# Recognizing a biotin carboxyl carrier protein with a nanobody

A surface that mixes oily side chains with exposed carboxylates poses a chemical problem. The former reward being covered, whereas the latter resist losing their water unless offered polar partners. The site studied here, on the biotin carboxyl carrier protein of a bacterial acetyl-CoA carboxylase, had both.

Target sequence: MSTTHDVTSPLPGTFYRAESPSSPPFVEVGASVSVGDTVGLVEVMKMFNPVTAEVAGTVVEICVESEDTVDAGDVLMRVEEG

Starting nanobody: QVQLVESGGGLVQPGGSLRLSCAASGFTSDNIVFAWFRQAPGKEREGVSWLWVGGDITTYVDSVKDRFTISRHNANNTVYLQMNMLKPEDTAIYYCAAAEYDPERRGEPSEEYWGQGTQVTVSS

Predicted complex (target, then binder):
Amino acid sequence: MSTTHDVTSPLPGTFYRAESPSSPPFVEVGASVSVGDTVGLVEVMKMFNPVTAEVAGTVVEICVESEDTVDAGDVLMRVEEG
Amino acid sequence: QVQLVESGGGLVQPGGSLRLSCAASGFTSDNIVFAWFRQAPGKEREGVSWLWVGGDITTYVDSVKDRFTISRHNANNTVYLQMNMLKPEDTAIYYCAAAEYDPERRGEPSEEYWGQGTQVTVSS
Repeated sequence: MSTTHDVTSPLPGTFYRAESPSSPPFVEVGASVSVGDTVGLVEVMKMFNPVTAEVAGTVVEICVESEDTVDAGDVLMRVEEG
Repeated sequence: QVQLVESGGGLVQPGGSLRLSCAASGFTSDNIVFAWFRQAPGKEREGVSWLWVGGDITTYVDSVKDRFTISRHNANNTVYLQMNMLKPEDTAIYYCAAAEYDPERRGEPSEEYWGQGTQVTVSS
């Protein structure tokens, strides 16, 4: 019995999967995450705002890529709880 | 035309409080992120806090978390920054800023607007 949670953007802006272009992504599909782990960044007005996991689980889908623009509420990735 | 006018700056002793106000007018939609930025002498301008009007969602840089609160009064379209437990390193010119977003341009601001700034000085 699994529950899939949407990780959504809290703000409109530009999404990044890594801290810098030369850094590995915070997470990939199959990665385990804990509550509070940074899973991406949303840049708004030149400030990078961390996106954090609200549940513990496994990343099952990444819905956007680095440099994609997102609106608030857009699904960025999905985490299967457990 | 969009206008942002800051007020409430001043001189305060360490540990004190100030409330900055930003009177915002001229916006044509609710698809707005309001922000406070600051620039200390000899430093680059840095973001302090953001408010997305649509979801009433706020965020803060770590250095001001639990001391500063951004809020908005819908009736006046006024944005506030309540600053508590002020430190000398908070001394800066504080700017109100806004980004208006076009629903046809997902996540890209159509316009950015800046106020003139208000001086905050924290000194004993």

All structures and changes in binding described here were computed, not observed in an experiment. Residues are numbered sequentially along each chain, not by an antibody convention. Every swap was made in the nanobody and judged against the current lead, the best design up to that point.

In the starting model, the nanobody's CDR2 lay against target Pro10, Leu11 and Pro12 and reached to Val44, Met47 and Asn49. Framework Phe37 met target Met45, while CDR3 ran along target Thr69, Asp71 and Asp74.

## The CDR2 tryptophans and the CDR3 loop

The first design put phenylalanine in place of Trp50 and leucine in place of Trp52 in CDR2, with threonine in place of Ala98 and leucine in place of Tyr101 in CDR3. Predicted binding was weaker. Trp50 had covered target Val44 and Met47, Trp52 had covered Leu11, Pro12 and Ala72, and Tyr101 had rested on Pro12, while Ala98 only grazed Met45. The variant could not be placed reliably. Shrinking three aromatics probably removed too much nonpolar surface, though no single swap could be blamed.

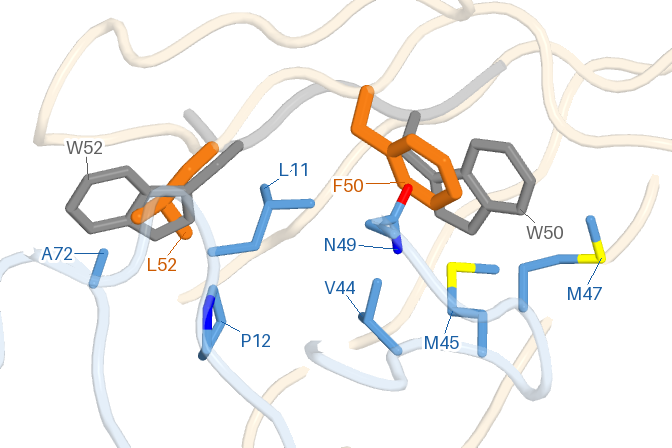
Phenylalanine in place of Trp50 and leucine in place of Trp52, with old side chains gray, new ones orange, and target residues including Pro12, Val44 and Met47 blue. Here and below, any dashes link polar atoms that lie close in one sampled model; the description keeps to bonds found in a majority of the models.

With histidine in place of Gly107 in CDR3, computed binding went up. The glycine backbone had hydrogen-bonded to target Asp71; histidine instead packed against Asp68 and hydrogen-bonded to it, a natural pairing of imidazole and carboxylate. Nanobody Asn31 took up a bond to Asp71, and Tyr101 spread onto target Gly13 and Val44, although some packing was lost elsewhere. The gain may have come from this wider rearrangement. The design became the current lead.

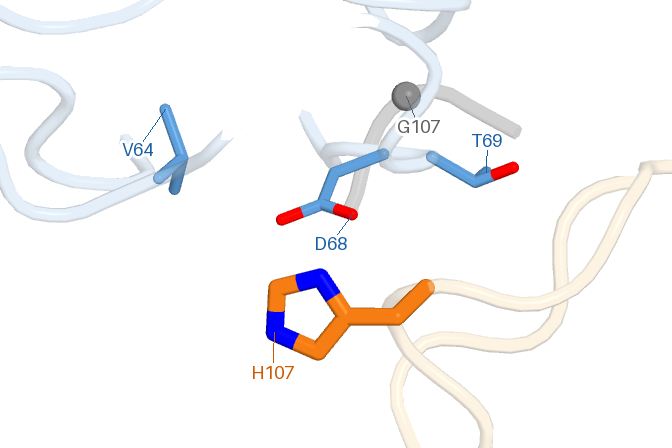
Histidine in place of Gly107 near target Val64, Asp68 and Thr69, with the old binder laid onto the new pose.

## Around the methionines and the proline loop

Asparagine in place of Ala97, at the base of CDR3, was predicted to impair binding severely. Alanine had only brushed target Met45, and the variant yielded no trustworthy complex. The contacts did not explain so large an effect; a bigger, polar group may have disturbed the nanobody's own packing.

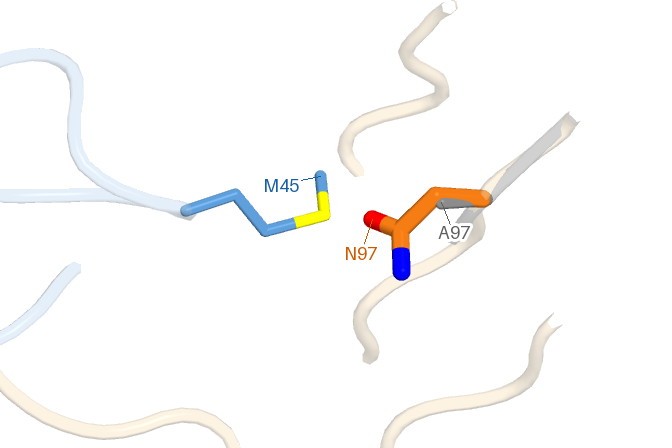
Asparagine in place of Ala97 near target Met45, with the variant laid onto the earlier pose.

Phenylalanine in place of Asn31 in CDR1, with leucine in place of Ile57 in CDR2, sent computed binding sharply down. Asn31 had hydrogen-bonded to target Asp71, and Ile57 had leaned on Leu11. The new binding mode was uncertain. Phenylalanine could not have kept that hydrogen bond, but leucine's different branching may also have mattered.

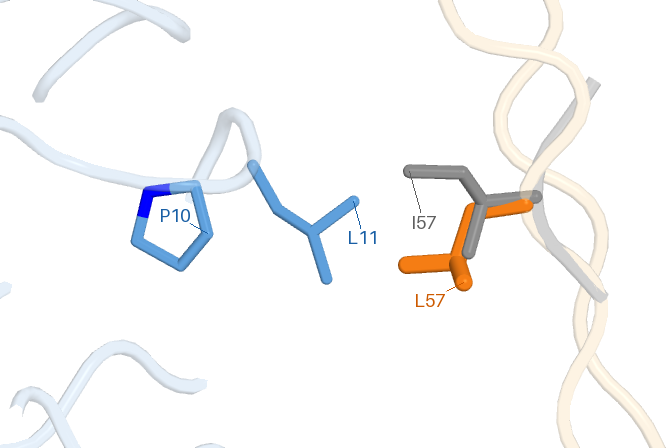
Leucine in place of Ile57 beside target Pro10 and Leu11, with the variant laid onto the earlier pose.

A design with glycine in place of Ala99 and aspartate in place of Ser110, both in CDR3, was predicted to bind more weakly. Losing the methyl group left position 99 scarcely touching target Met45. Ser110 had skimmed target Thr69, whereas aspartate found no lasting partner. Despite new contacts elsewhere, nanobody Arg106 lost its salt bridge to target Asp74, and Glu108 its backbone bond to Thr69. A looser loop or added negative charge near an acidic surface could have been responsible.

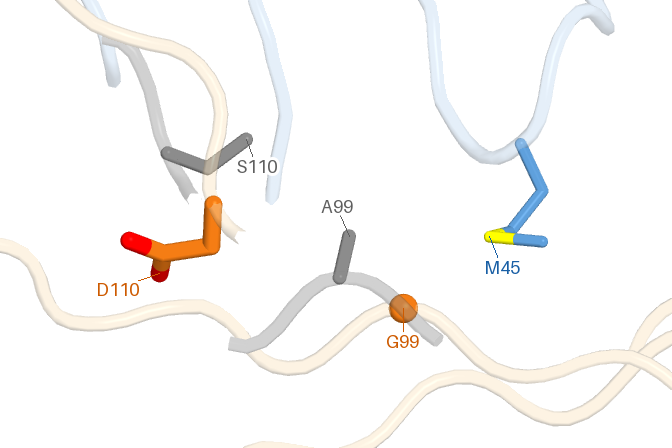
Glycine in place of Ala99 and aspartate in place of Ser110, shown with target Met45.

Tyrosine in place of Ile57, together with phenylalanine in place of Tyr101, was predicted to improve binding. Tyr57 kept the packing on target Leu11 and added a hydrogen bond to Asn49, a dual role open to a ring bearing a hydroxyl. Phe101 gave up target Thr69 but still covered Pro12, Gly13 and Val44, suggesting that the hydroxyl was dispensable there. Both swaps were carried forward.

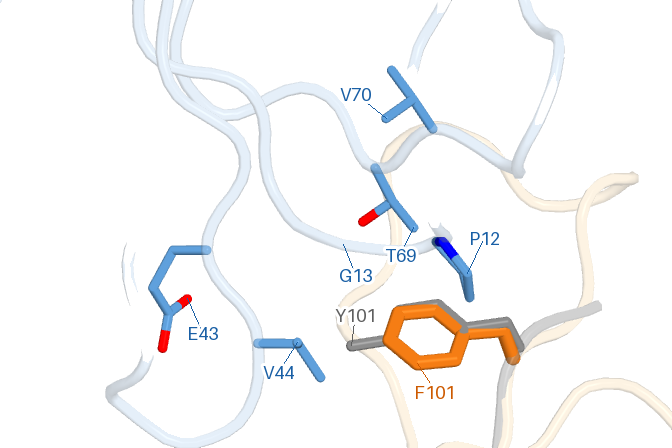
Phenylalanine in place of Tyr101 among target Pro12, Gly13, Val44 and Thr69.

## The flanks of the contact surface

With methionine in place of Asn31 and, in CDR3, tryptophan in place of Glu112, predicted binding was far weaker. Asn31 had bonded to target Asp71, and Glu112 had lain at the fringe of Met45. No dependable arrangement emerged. The loss of a polar partner or crowding by the indole was each a possible cause.

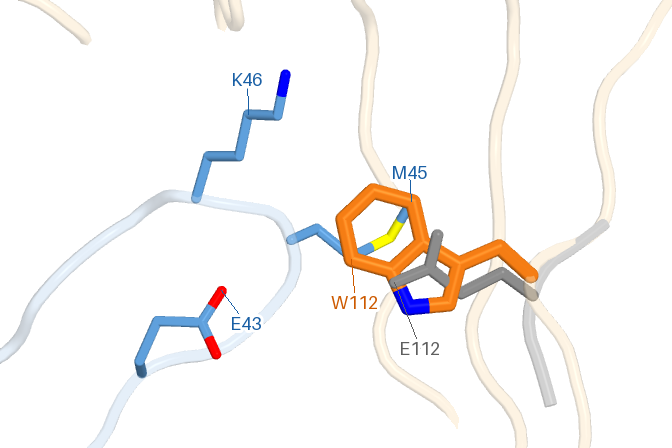
Tryptophan in place of Glu112 near target Glu43, Met45 and Lys46, with the variant laid onto the earlier pose.

Computed binding went down with tryptophan in place of Thr59 in CDR2. Both residues packed on target Met47, but the neighbors shifted. Nanobody Trp50 gained packing while losing its hydrogen bond to the target's Met45 backbone, and Tyr57 lost both Leu11 and Asn49. In this setting, the added indole seemed to compete with nearby aromatics for room.

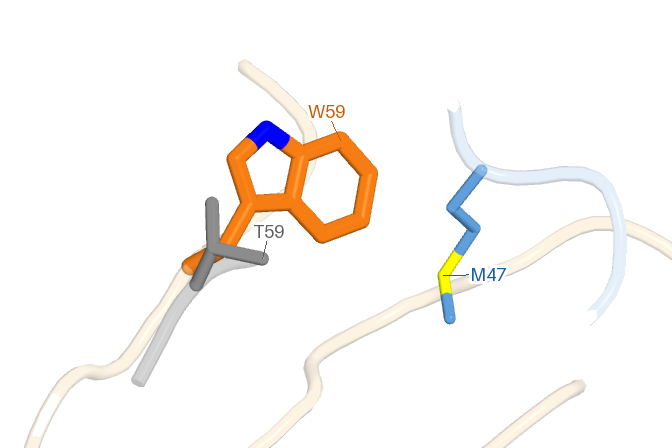
Tryptophan in place of Thr59 beside target Met47.

Leucine in place of Val33 in CDR1, combined with tryptophan in place of Arg106 in CDR3, was predicted to impair binding greatly. Val33 had sat on target Val44, while Arg106 had no stable contact in the current lead. The model settled on no convincing complex. Extra bulk at position 33, or the loss of positive charge near the target's aspartates, might account for this.

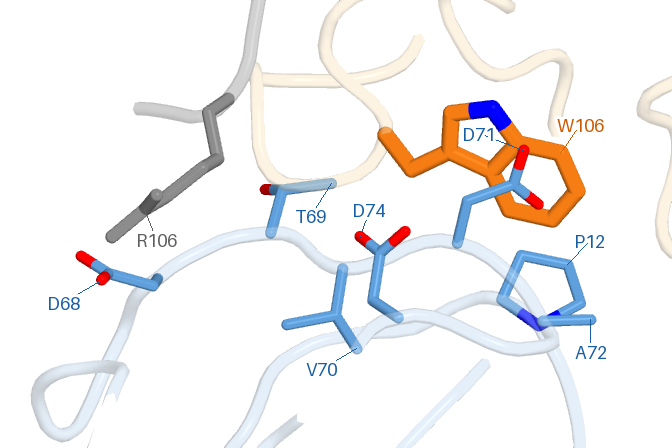
Tryptophan in place of Arg106 near target Asp68, Asp71 and Asp74, with the variant laid onto the earlier pose.

## The face over Val44 and Met47

A design carrying isoleucine in place of Trp50 and valine in place of Glu108 in CDR3 was predicted to bind more tightly. Isoleucine kept target Met47 but surrendered the packing and hydrogen bond at Met45. Valine, like glutamate, hardly reached target Thr69. Nanobody Phe37 now met target Met47, Tyr57 met Pro10, and Glu112 met Met45. The smaller residue may have let the surfaces settle together, and removing a carboxylate may have eased repulsion. This became the current lead even though Asn31 lost its bond to target Asp71, which argued against that bond being essential.

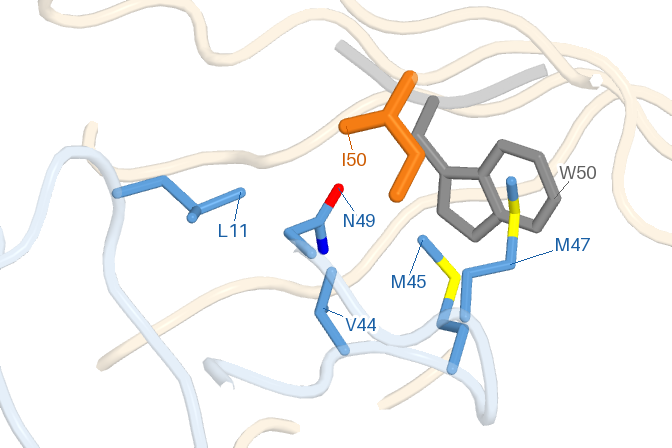
Isoleucine in place of Trp50 among target Leu11, Val44, Met45 and Met47.

On its own, leucine in place of Val33 made predicted binding weaker. Valine had touched target Pro12 and Val44; leucine touched Val44 and Met45. Nanobody Ala35 and Phe37 lost methionine contacts, and Tyr57 lost its bond to target Asn49. The longer side chain appeared to push the surfaces out of register.

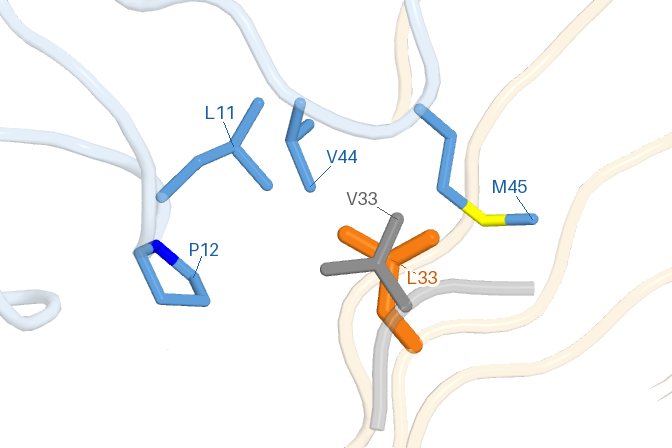
Leucine in place of Val33 near target Pro12, Val44 and Met45.

## CDR3 and the acidic edge

The next design had aspartate in place of Asn31, alanine in place of Phe101, lysine in place of Arg106 and leucine in place of His107. Computed binding went down steeply. Asn31's faint contact with target Pro12 disappeared, and Ala101 kept only Pro12 of the patch the ring had covered. Arg106 had by then formed salt bridges with target Asp71 and Asp74, whereas lysine merely lay against Thr69, perhaps lacking the guanidinium's reach and breadth. Leucine forfeited histidine's bond to the target's Thr69 backbone. Any of these losses could have contributed.

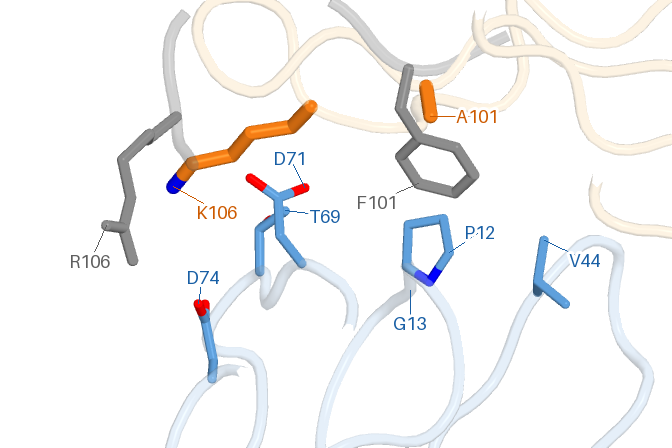
Alanine in place of Phe101 and lysine in place of Arg106, with target Pro12, Val44, Thr69, Asp71 and Asp74.

Proline in place of Gly54, tryptophan in place of Thr59, glycine in place of His107 and isoleucine in place of Glu112 together made predicted binding stronger. Position 54, in CDR2, had no steady contact before or after. Trp59 covered target Met47 and Asn49, where threonine had barely reached Asn49; the smaller Ile50 may now have left it room. Gly107 traded histidine's bond to target Thr69 for its original backbone bond to Asp71, and nanobody Arg106 gained hydrogen bonds to Thr69. Ile112 offered target Met45 an uncharged neighbor. All four swaps were kept, their separate contributions unresolved.

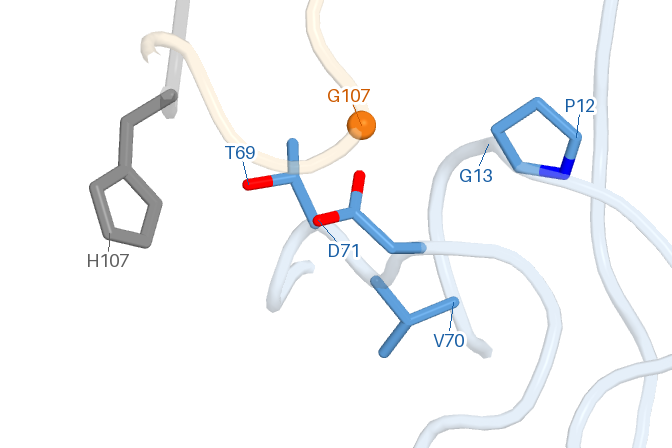
Glycine in place of His107 near target Thr69, Val70 and Asp71, with the old binder laid onto the new pose.

## The aromatic contacts and their neighbors

Tryptophan in place of Tyr57, leucine in place of Phe101, lysine in place of Gly107 and asparagine in place of Ile112 were predicted to impair binding heavily. Tyr57 had spanned target Pro10, Leu11 and Asn49, Phe101 had covered Pro12 and Val44, Gly107 had bonded to Asp71, and Ile112 had met Met45. With so much altered and no credible docked structure, the cause remained unclear.

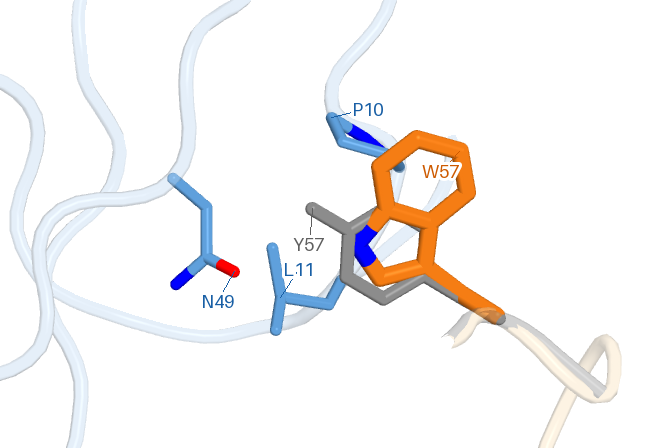
Tryptophan in place of Tyr57 near target Pro10, Leu11 and Asn49, with the variant laid onto the earlier pose.

Another design set alanine in place of Val33 and leucine in place of each of Ala35, Ile50 and Phe101. It was predicted to bind much more weakly. Leu35, in CDR1, pressed on target Met45 and Met47, which alanine had only grazed, and Leu50 extended from Met47 to Leu11 and Val44. However, positions 33 and 101 both lost target Val44, and Arg106 lost its bond to the target's Thr69 backbone. Added packing in one region apparently did not repay these losses.

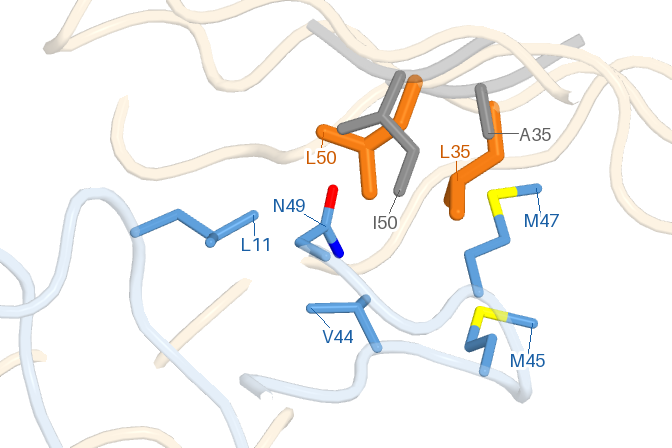
Leucine in place of both Ile50 and Ala35, with target Leu11, Val44, Met45 and Met47.

With valine in place of Trp52 and methionine in place of Ile112, computed binding went far down. Trp52 had stretched across target Leu11, Pro12 and Ala72, and Ile112 had rested on Met45. The variant's position on the target was left in doubt. Valine seemed too small to replace the indole, although this swap was not tested alone.

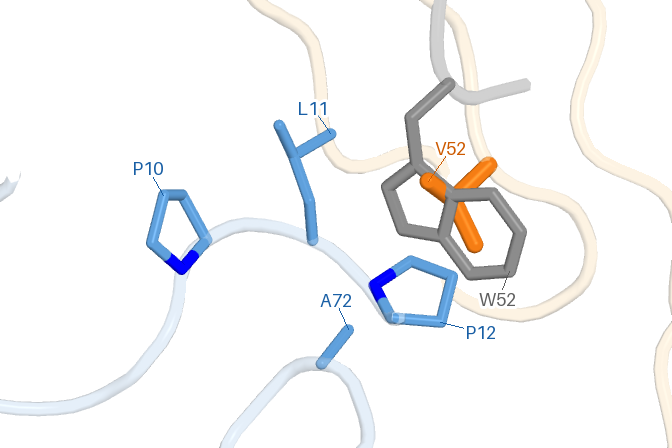
Valine in place of Trp52 near target Leu11, Pro12 and Ala72, with the variant laid onto the earlier pose.

## What the site asks of a binder

The best design overall carried Ile50, Pro54, Tyr57, Trp59, Phe101, Val108 and Ile112, with glycine restored at position 107. Its predicted binding was far stronger than that of the start, and its interface was modelled with confidence.

Final nanobody: QVQLVESGGGLVQPGGSLRLSCAASGFTSDNIVFAWFRQAPGKEREGVSILWVPGDYTWYVDSVKDRFTISRHNANNTVYLQMNMLKPEDTAIYYCAAAEFDPERRGVPSEIYWGQGTQVTVSS

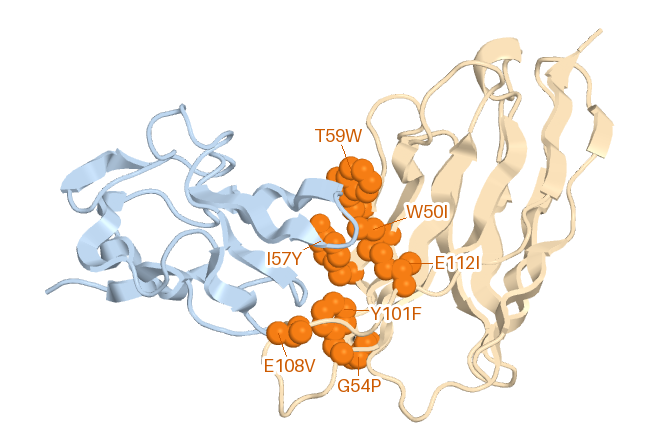
The final complex, with the target pale blue, the binder pale orange, and side chains that differ from the start as orange spheres.

The predictions favored aromatic cover for the target's Pro10 to Pro12 loop, supplied by nanobody Trp52, Phe101 and Tyr57, the last also bonding to target Asn49. Target Val44, Met45 and Met47 suited fitted nonpolar partners: Val33, Phe37, Ile50 and Ile112, with Trp59 favored only in a design where position 50 was smaller. The acidic edge suited Arg106, paired with target Asp74, and the Gly107 backbone, bonded to Asp71, although histidine had served at 107 in earlier leads.

They argued against enlarging Val33 to leucine, putting asparagine at 97, and pairing tryptophans at 50 and 59. Less certainly, because these swaps came in groups, they disfavored shrinking the aromatics at 52 and 101, replacing Arg106, and adding negative charge near the target's aspartates.